Side-chain swaps in a minibinder against a Fervidibacillus DUF1450 protein

The surface covered by the binder was largely acidic, spanning helices, a strand and adjoining loops of the target, a DUF1450 domain-containing protein from Fervidibacillus. The binder, a helical chain of 92 residues, faced it mainly with arginines and lysines. All structures and binding outcomes here were computed, and none was measured.

Target sequence: MNIFSKRKKRKVYVCTNNLNHFYSDEQLEQLEVFAEHQQIDLEEMDCLGHCEECAAQPYVIINRNFIGAASPKQLLEKVTEFVSQRNASKK

Starting binder sequence: NRLRRRLRRILDEFEDEILRFARIIVNAEEEERKRLTQAFLQRIRRIVQREYGLSDDQARSFMRMVRKEIRRNRERLEEIIRLRKKKKKKNN

Computed backbone of the complex, before any changes:
Amino acid sequence: MNIFSKRKKRKVYVCTNNLNHFYSDEQLEQLEVFAEHQQIDLEEMDCLGHCEECAAQPYVIINRNFIGAASPKQLLEKVTEFVSQRNASKK
Amino acid sequence: NRLRRRLRRILDEFEDEILRFARIIVNAEEEERKRLTQAFLQRIRRIVQREYGLSDDQARSFMRMVRKEIRRNRERLEEIIRLRKKKKKKNN
């Protein structure tokens, strides 16, 4: 990678089964576009230690924080709010 | 994580195809990239499900790996192109 590609991306952990169960193909595409725009490195793992929650709702782990929501769209909104806390200008 | 290693090995077999595709889309606008990428991913998905017997969940996991690799290659190419243009202007 070149010198500009050394920018640190925020790591967000996602569960394989969670992605397979709660996301359509279109929503997975939207997740990848979201990650690109937010400088997020999505790391997919088989088990994040939240197996019961993994079956119940879409969720991610950021800085050891569990963030879950009723839908992938709501989850991305919560992730946006989490990473942009000091910027309260939401429309 | 035997499944993840198997999928990684399969991904390596598509390394050249992924790079060639990244070269096709590197200068495309975002909406064109999205459409072309979706078509590429559907083609690859059909191939890997047929040839490797992946379940639908396994194929979806593999397609996420392919998409991430496409982005990685495209970003690398974008930086190379940008640096080459900057160097060429300074030498003129």
């Amino acid at each position: 990678m070149n010198i500009f590609s050394k920018r640190k991306k925020r790591k967000v952990y996602v569960c394989t089964n969670n992605l397979n169960h709660f996301y359509s193909d279109e929503q997975l595409e939207q997740l990848e576009v979201f990650a690109e725009h937010q400088q997020i490195d999505l790391e997919e793992m088989d088990c994040l230690g939240h197996c019961e929650e993994c079956a119940a709702q879409p969720y991610v782990i950021i800085n050891r924080n569990f963030i879950g929501a009723a839908s992938p769209k709501q989850l991305l909104e919560k992730v946006t709010e989490f990473v942009s806390q000091r910027n309260a200008s939401k429309k | 994580n035997r499944l993840r290693r198997r999928l990684r090995r399969i991904l390596d077999e598509f390394e050249d195809e992924i790079l060639r595709f990244a070269r096709i889309i590197v200068n495309a606008e975002e909406e064109e990239r999205k459409r072309l990428t979706q078509a590429f991913l559907q083609r690859i998905r059909r191939i890997v499900q047929r040839e490797y017997g992946l379940s639908d969940d396994q194929a979806r996991s593999f397609m996420r790996m392919v998409r991430k690799e496409i982005r990685r290659n495209r970003e690398r190419l974008e930086e190379i192109i940008r640096l080459r243009k900057k160097k060429k202007k300074k030498n003129n």

Each step made one swap in the binder and was compared with the parent sequence, meaning the best design up to that point.

1. The swap p.Arg60Tyr, in helix 3, replaced an arginine that formed a salt bridge with target Asp25 and a hydrogen bond to the backbone of target Tyr23. It was predicted to destabilize the complex. The variant could not be placed reliably on the target, perhaps because a neutral ring cannot replace the charge pairing.

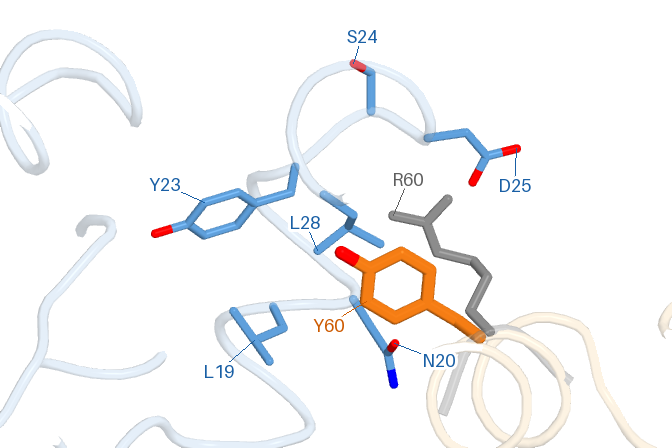
The p.Arg60Tyr variant laid onto the parent's pose near target Tyr23 and Asp25, with the old side chain gray, the new one orange and target residues blue. Here and below, any dashes link polar atoms that lie close in one sampled model; the discussion ignores those that don't recur across predictions.

2. Next door, p.Ser61Gln altered a residue that only grazed target Thr16, Asn20 and Glu44. Computed binding went up, and the swap was carried forward. Glutamine rested against Thr16, its extra length probably spanning a gap that serine left open.

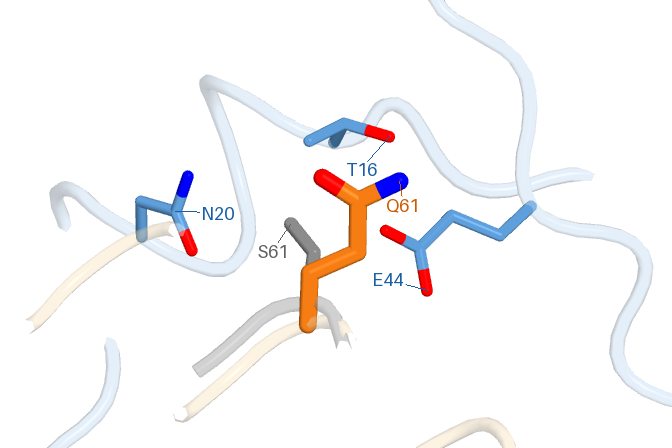
Binder p.Ser61Gln with target Thr16, Asn20 and Glu44.

3. Further along helix 3, p.Arg74Ile exchanged a salt-bridge partner of target Glu36 for a branched hydrocarbon. This was computed to be unfavorable. Isoleucine made no lasting contact, presumably being too short and nonpolar to engage the carboxylate. Binder Arg67 gained a bridge to target Glu29, while binder Lys68 lost one to target Glu43.

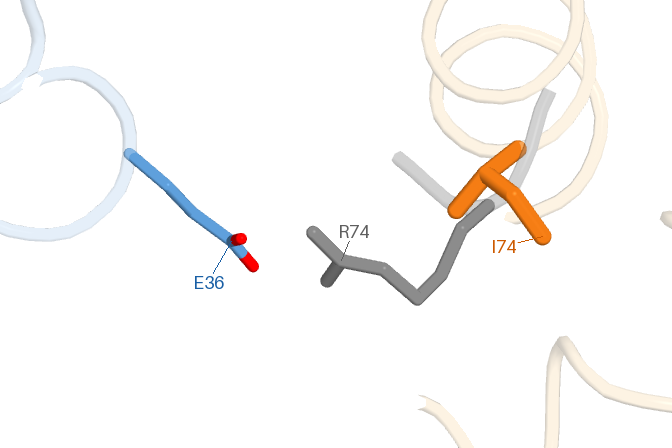
Binder p.Arg74Ile with target Glu36.

4. With p.Gln61Glu, the amide lying against target Thr16 became an acid of similar size. Computed binding went down. The new charge sat near target Glu44 and Asp46, which likely repelled it, and binder Arg60 lost a hydrogen bond to the backbone of target Asn20.

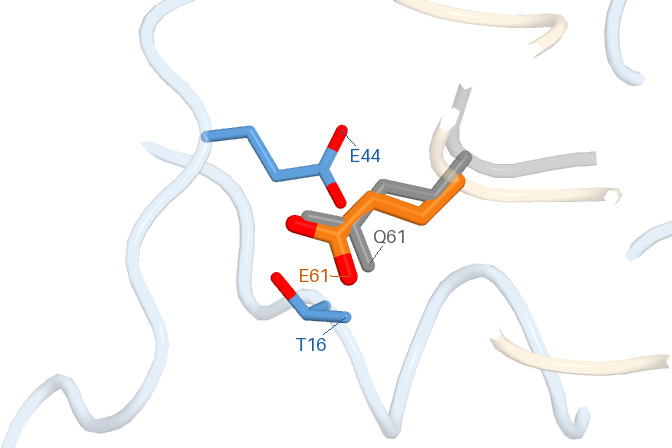
Binder p.Gln61Glu with target Thr16 and Glu44.

5. The swap p.Arg74Phe put an aromatic ring in place of the arginine paired with target Glu36. The prediction was a less stable complex. Phenylalanine found no steady partner, and binder Arg33 and Arg71 also lost their contacts with Glu36. Together with isoleucine, this suggested that position 74 contributed through charge rather than bulk.

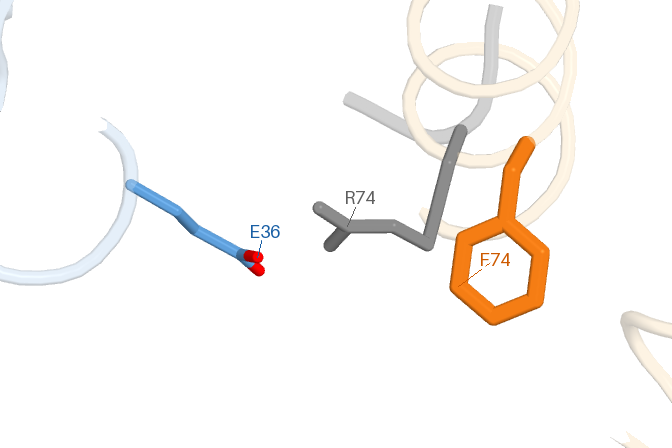
Binder p.Arg74Phe with target Glu36.

6. In p.Gln61Phe, the glutamine touching target Thr16 gave way to a large hydrophobic residue. The change was computed to be unfavorable. No dependable binding arrangement emerged; a rigid ring may have fitted poorly among these polar neighbors.

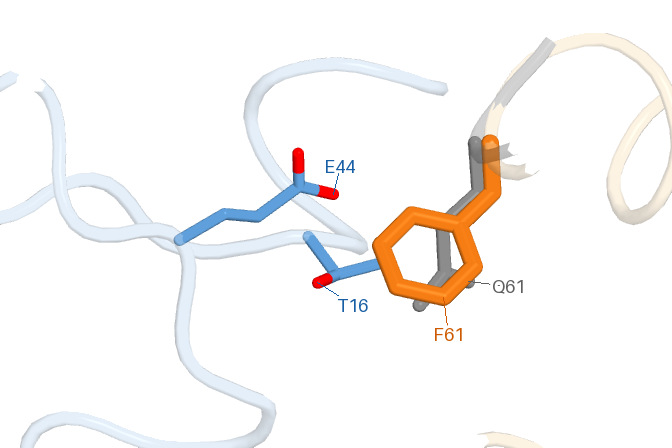
Binder p.Gln61Phe with target Thr16 and Glu44.

7. The swap p.Gln61Asn shortened the same Thr16-contacting side chain by one methylene while keeping its amide. It was predicted to destabilize the complex. The binder's placement was uncertain, but the comparison with serine and glutamine suggested that reach mattered as well as neutral polarity.

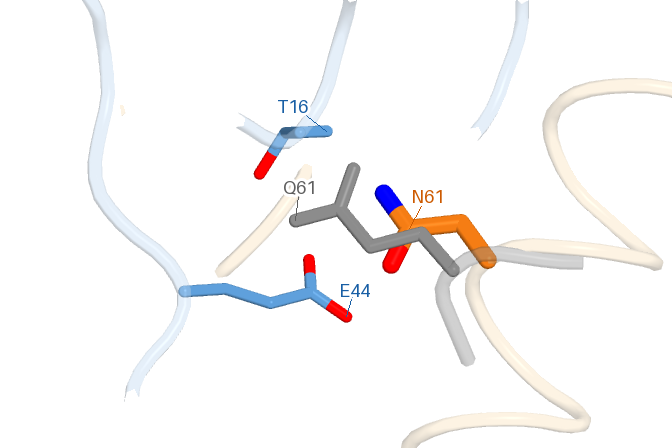
Binder p.Gln61Asn with target Thr16 and Glu44.

8. The helix 3 arginine replaced in p.Arg71His bridged to target Glu32, lay against Glu36 and hydrogen-bonded to the Ile40 backbone, although it also sat near the like charge of target Lys9. Computed binding fell. Histidine kept only the Glu36 contact, and binder Lys68 lost its bridge to target Glu43. The shorter, mostly neutral ring apparently could not reach the other partners.

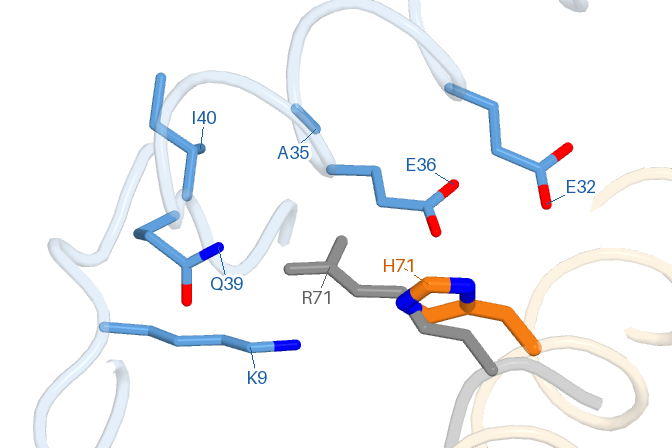
Binder p.Arg71His with target Lys9, Glu32, Glu36 and Ile40.

9. In helix 2, p.Arg45Gln substituted a neutral amide for another arginine paired with target Asp25. The computed effect was unfavorable. No reliable model of the complex was obtained, plausibly because polarity alone could not stand in for a salt bridge.

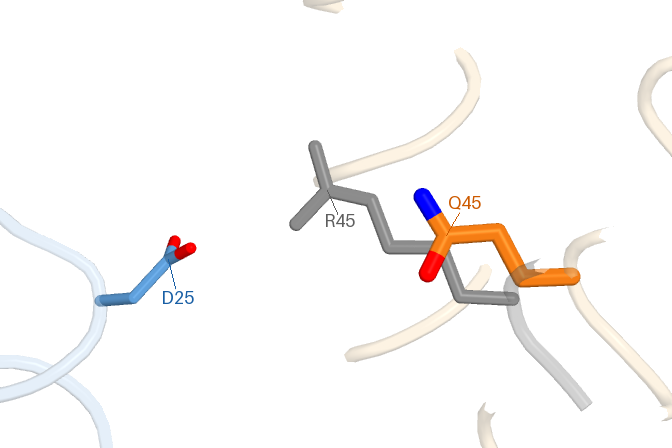
Binder p.Arg45Gln with target Asp25.

10. At the same site, p.Arg45Phe traded the partner of target Asp25 for an aromatic side chain. Computed binding went down. The docking was again uncertain. Both replacements lacked a positive charge, the simplest explanation for their shared outcome.

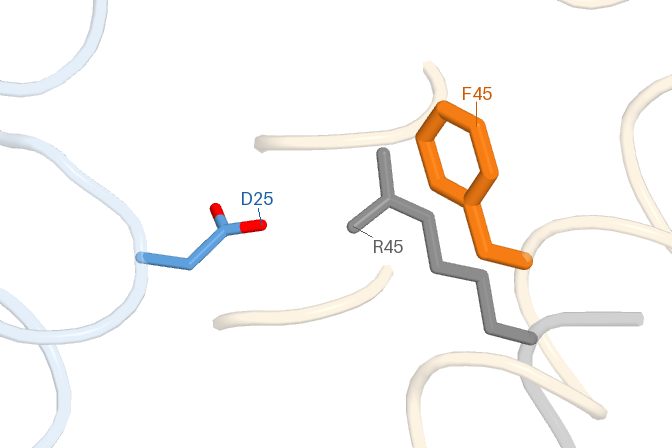
Binder p.Arg45Phe with target Asp25.

11. At the amino terminus, p.Asn1Ser changed a loop residue that merely brushed target Asp46. It was predicted to stabilize the complex and joined p.Ser61Gln in the parent sequence. Serine hydrogen-bonded to Asp46 through both backbone and side chain, and binder Arg4 came to rest on target Met45. The compact hydroxyl side chain probably let the chain end settle against the carboxylate.

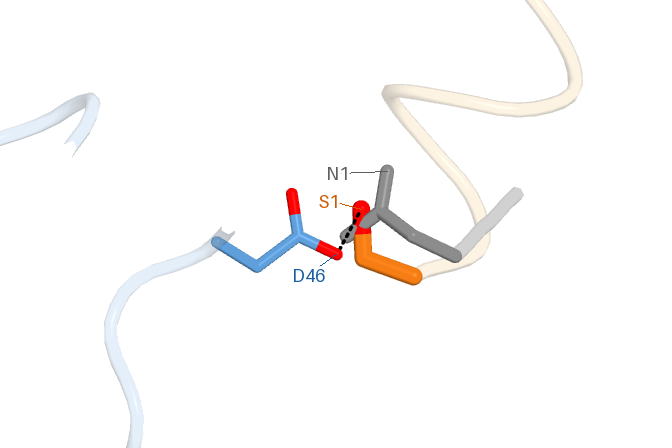
Binder p.Asn1Ser with target Asp46.

12. The swap p.Arg46Glu reversed the charge of a helix 2 residue with no persistent target contact. Computed binding was essentially unchanged, and the parent sequence was retained. Glutamate also stayed clear of the target, which likely explained the tolerance. New contacts of binder Lys34 with target Val33 and binder Arg67 with target Glu32 brought no evident benefit.

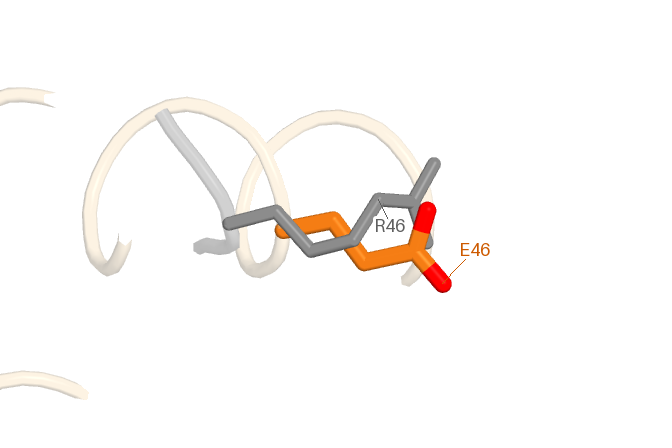
Binder p.Arg46Glu, with no target residue close enough to be drawn.

13. Also in helix 2, p.Gln38Arg introduced a positive charge at a position that had no steady hold on the target. Computed binding rose sharply, and the swap entered the parent sequence. Arginine lay along target Glu29 and formed a salt bridge with it, so length and charge probably both helped. Binder Lys34 gained contact with target Val33, whereas binder Arg4 left target Met45.

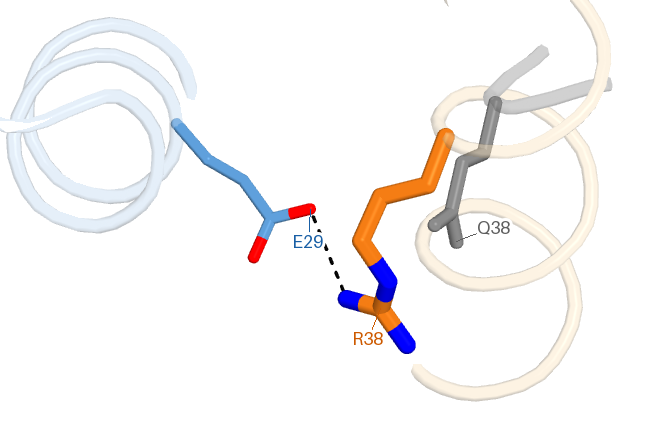
Binder p.Gln38Arg with target Glu29.

14. Near the end of helix 3, p.Lys89Asn removed a charge that had no lasting partner on the target. The swap was computed to be about neutral and was not kept. Asparagine likewise made no stable contact, consistent with a position outside the interface, although binder Glu30 gained some packing against target His37.

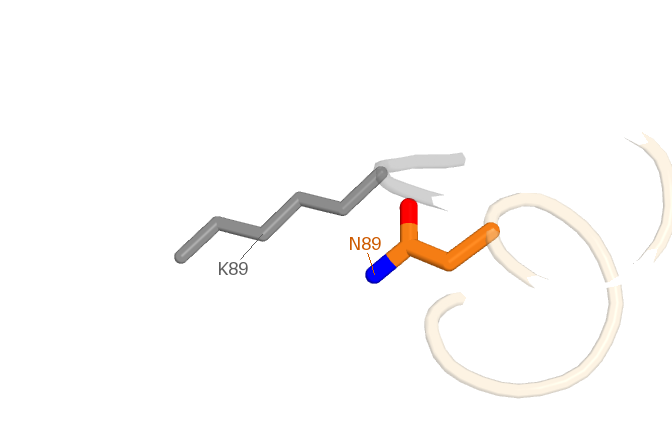
Binder p.Lys89Asn, with no target residue close enough to be drawn.

15. The swap p.Glu30Asp shortened the helix 2 acid that hydrogen-bonded to target His37. A less stable complex was predicted. Aspartate scarcely reached the histidine, suggesting that the extra methylene was needed. Binder Arg38 also stopped lying along target Glu29, while binder Arg67 gained a bridge to that residue.

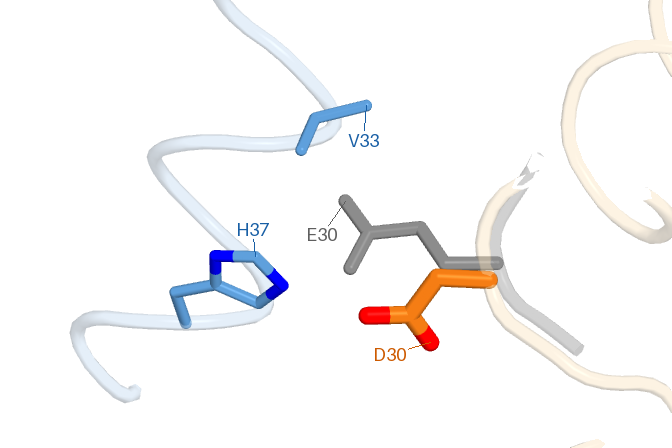
Binder p.Glu30Asp with target Val33 and His37.

16. The swap p.Arg71Asn replaced an arginine that, in the current parent sequence, touched target Glu36, hydrogen-bonded to the Ile40 backbone and remained near Lys9. It was predicted to destabilize the complex severely. Asparagine only skimmed target Glu32, and binder Arg38 lost its packing against target Glu29. As with histidine, the loss of reach and charge seemed to outweigh any relief of repulsion from Lys9.

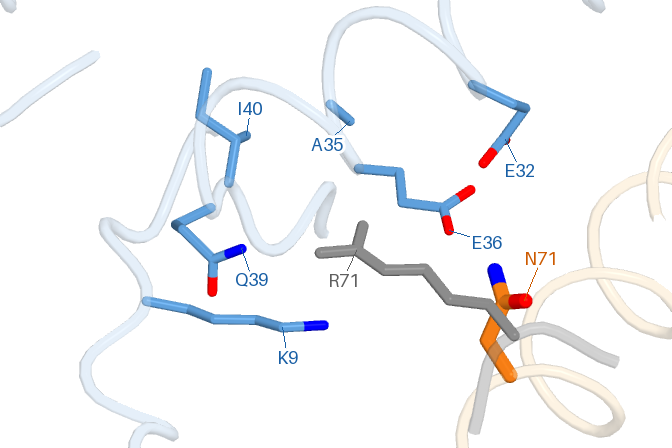
Binder p.Arg71Asn with target Lys9, Glu32, Glu36 and Ile40.

The best design overall came from step 13 and carried p.Asn1Ser, p.Gln38Arg and p.Ser61Gln. Its predicted binding was far better than that of the starting design, and its interface was modelled with confidence.

Final binder sequence: SRLRRRLRRILDEFEDEILRFARIIVNAEEEERKRLTRAFLQRIRRIVQREYGLSDDQARQFMRMVRKEIRRNRERLEEIIRLRKKKKKKNN

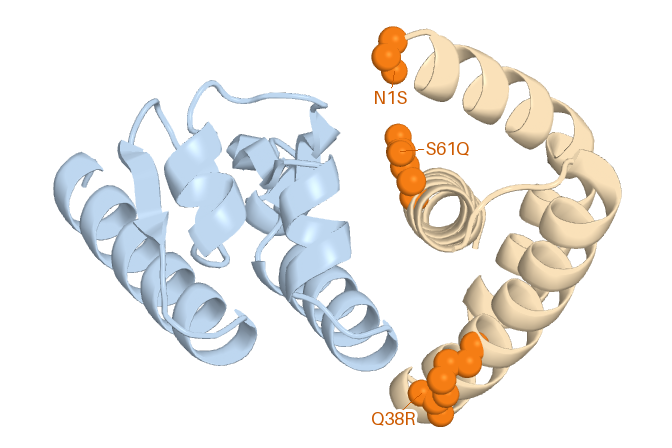
The whole final complex, with the target pale blue, the binder pale orange and the side chains that differ from the start as orange spheres.

Against this target, the predictions favored long, positively charged side chains facing the acidic surface: binder Arg45 and Arg60 at target Asp25, Arg38 at Glu29, Arg74 at Glu36, and Arg71 between Glu36 and the Ile40 backbone. Other modelled anchors, untested by swaps, included binder Arg64 at target Leu19, Asn20, Leu28 and Glu44; binder Lys68 at target Asp41, Leu42 and Glu43; and binder Arg4 at target Asp46.

Elsewhere the predictions favored polar side chains of the appropriate length: glutamine at binder position 61 for target Thr16, glutamate at 30 for target His37, and serine at 1 for target Asp46. They disfavored neutral or hydrophobic replacements of the interface arginines, shortening at 30, 61 or 71, and an acid or aromatic ring at 61. Charge appeared to matter where it met the target, since the swaps at binder positions 46 and 89 made little computed difference.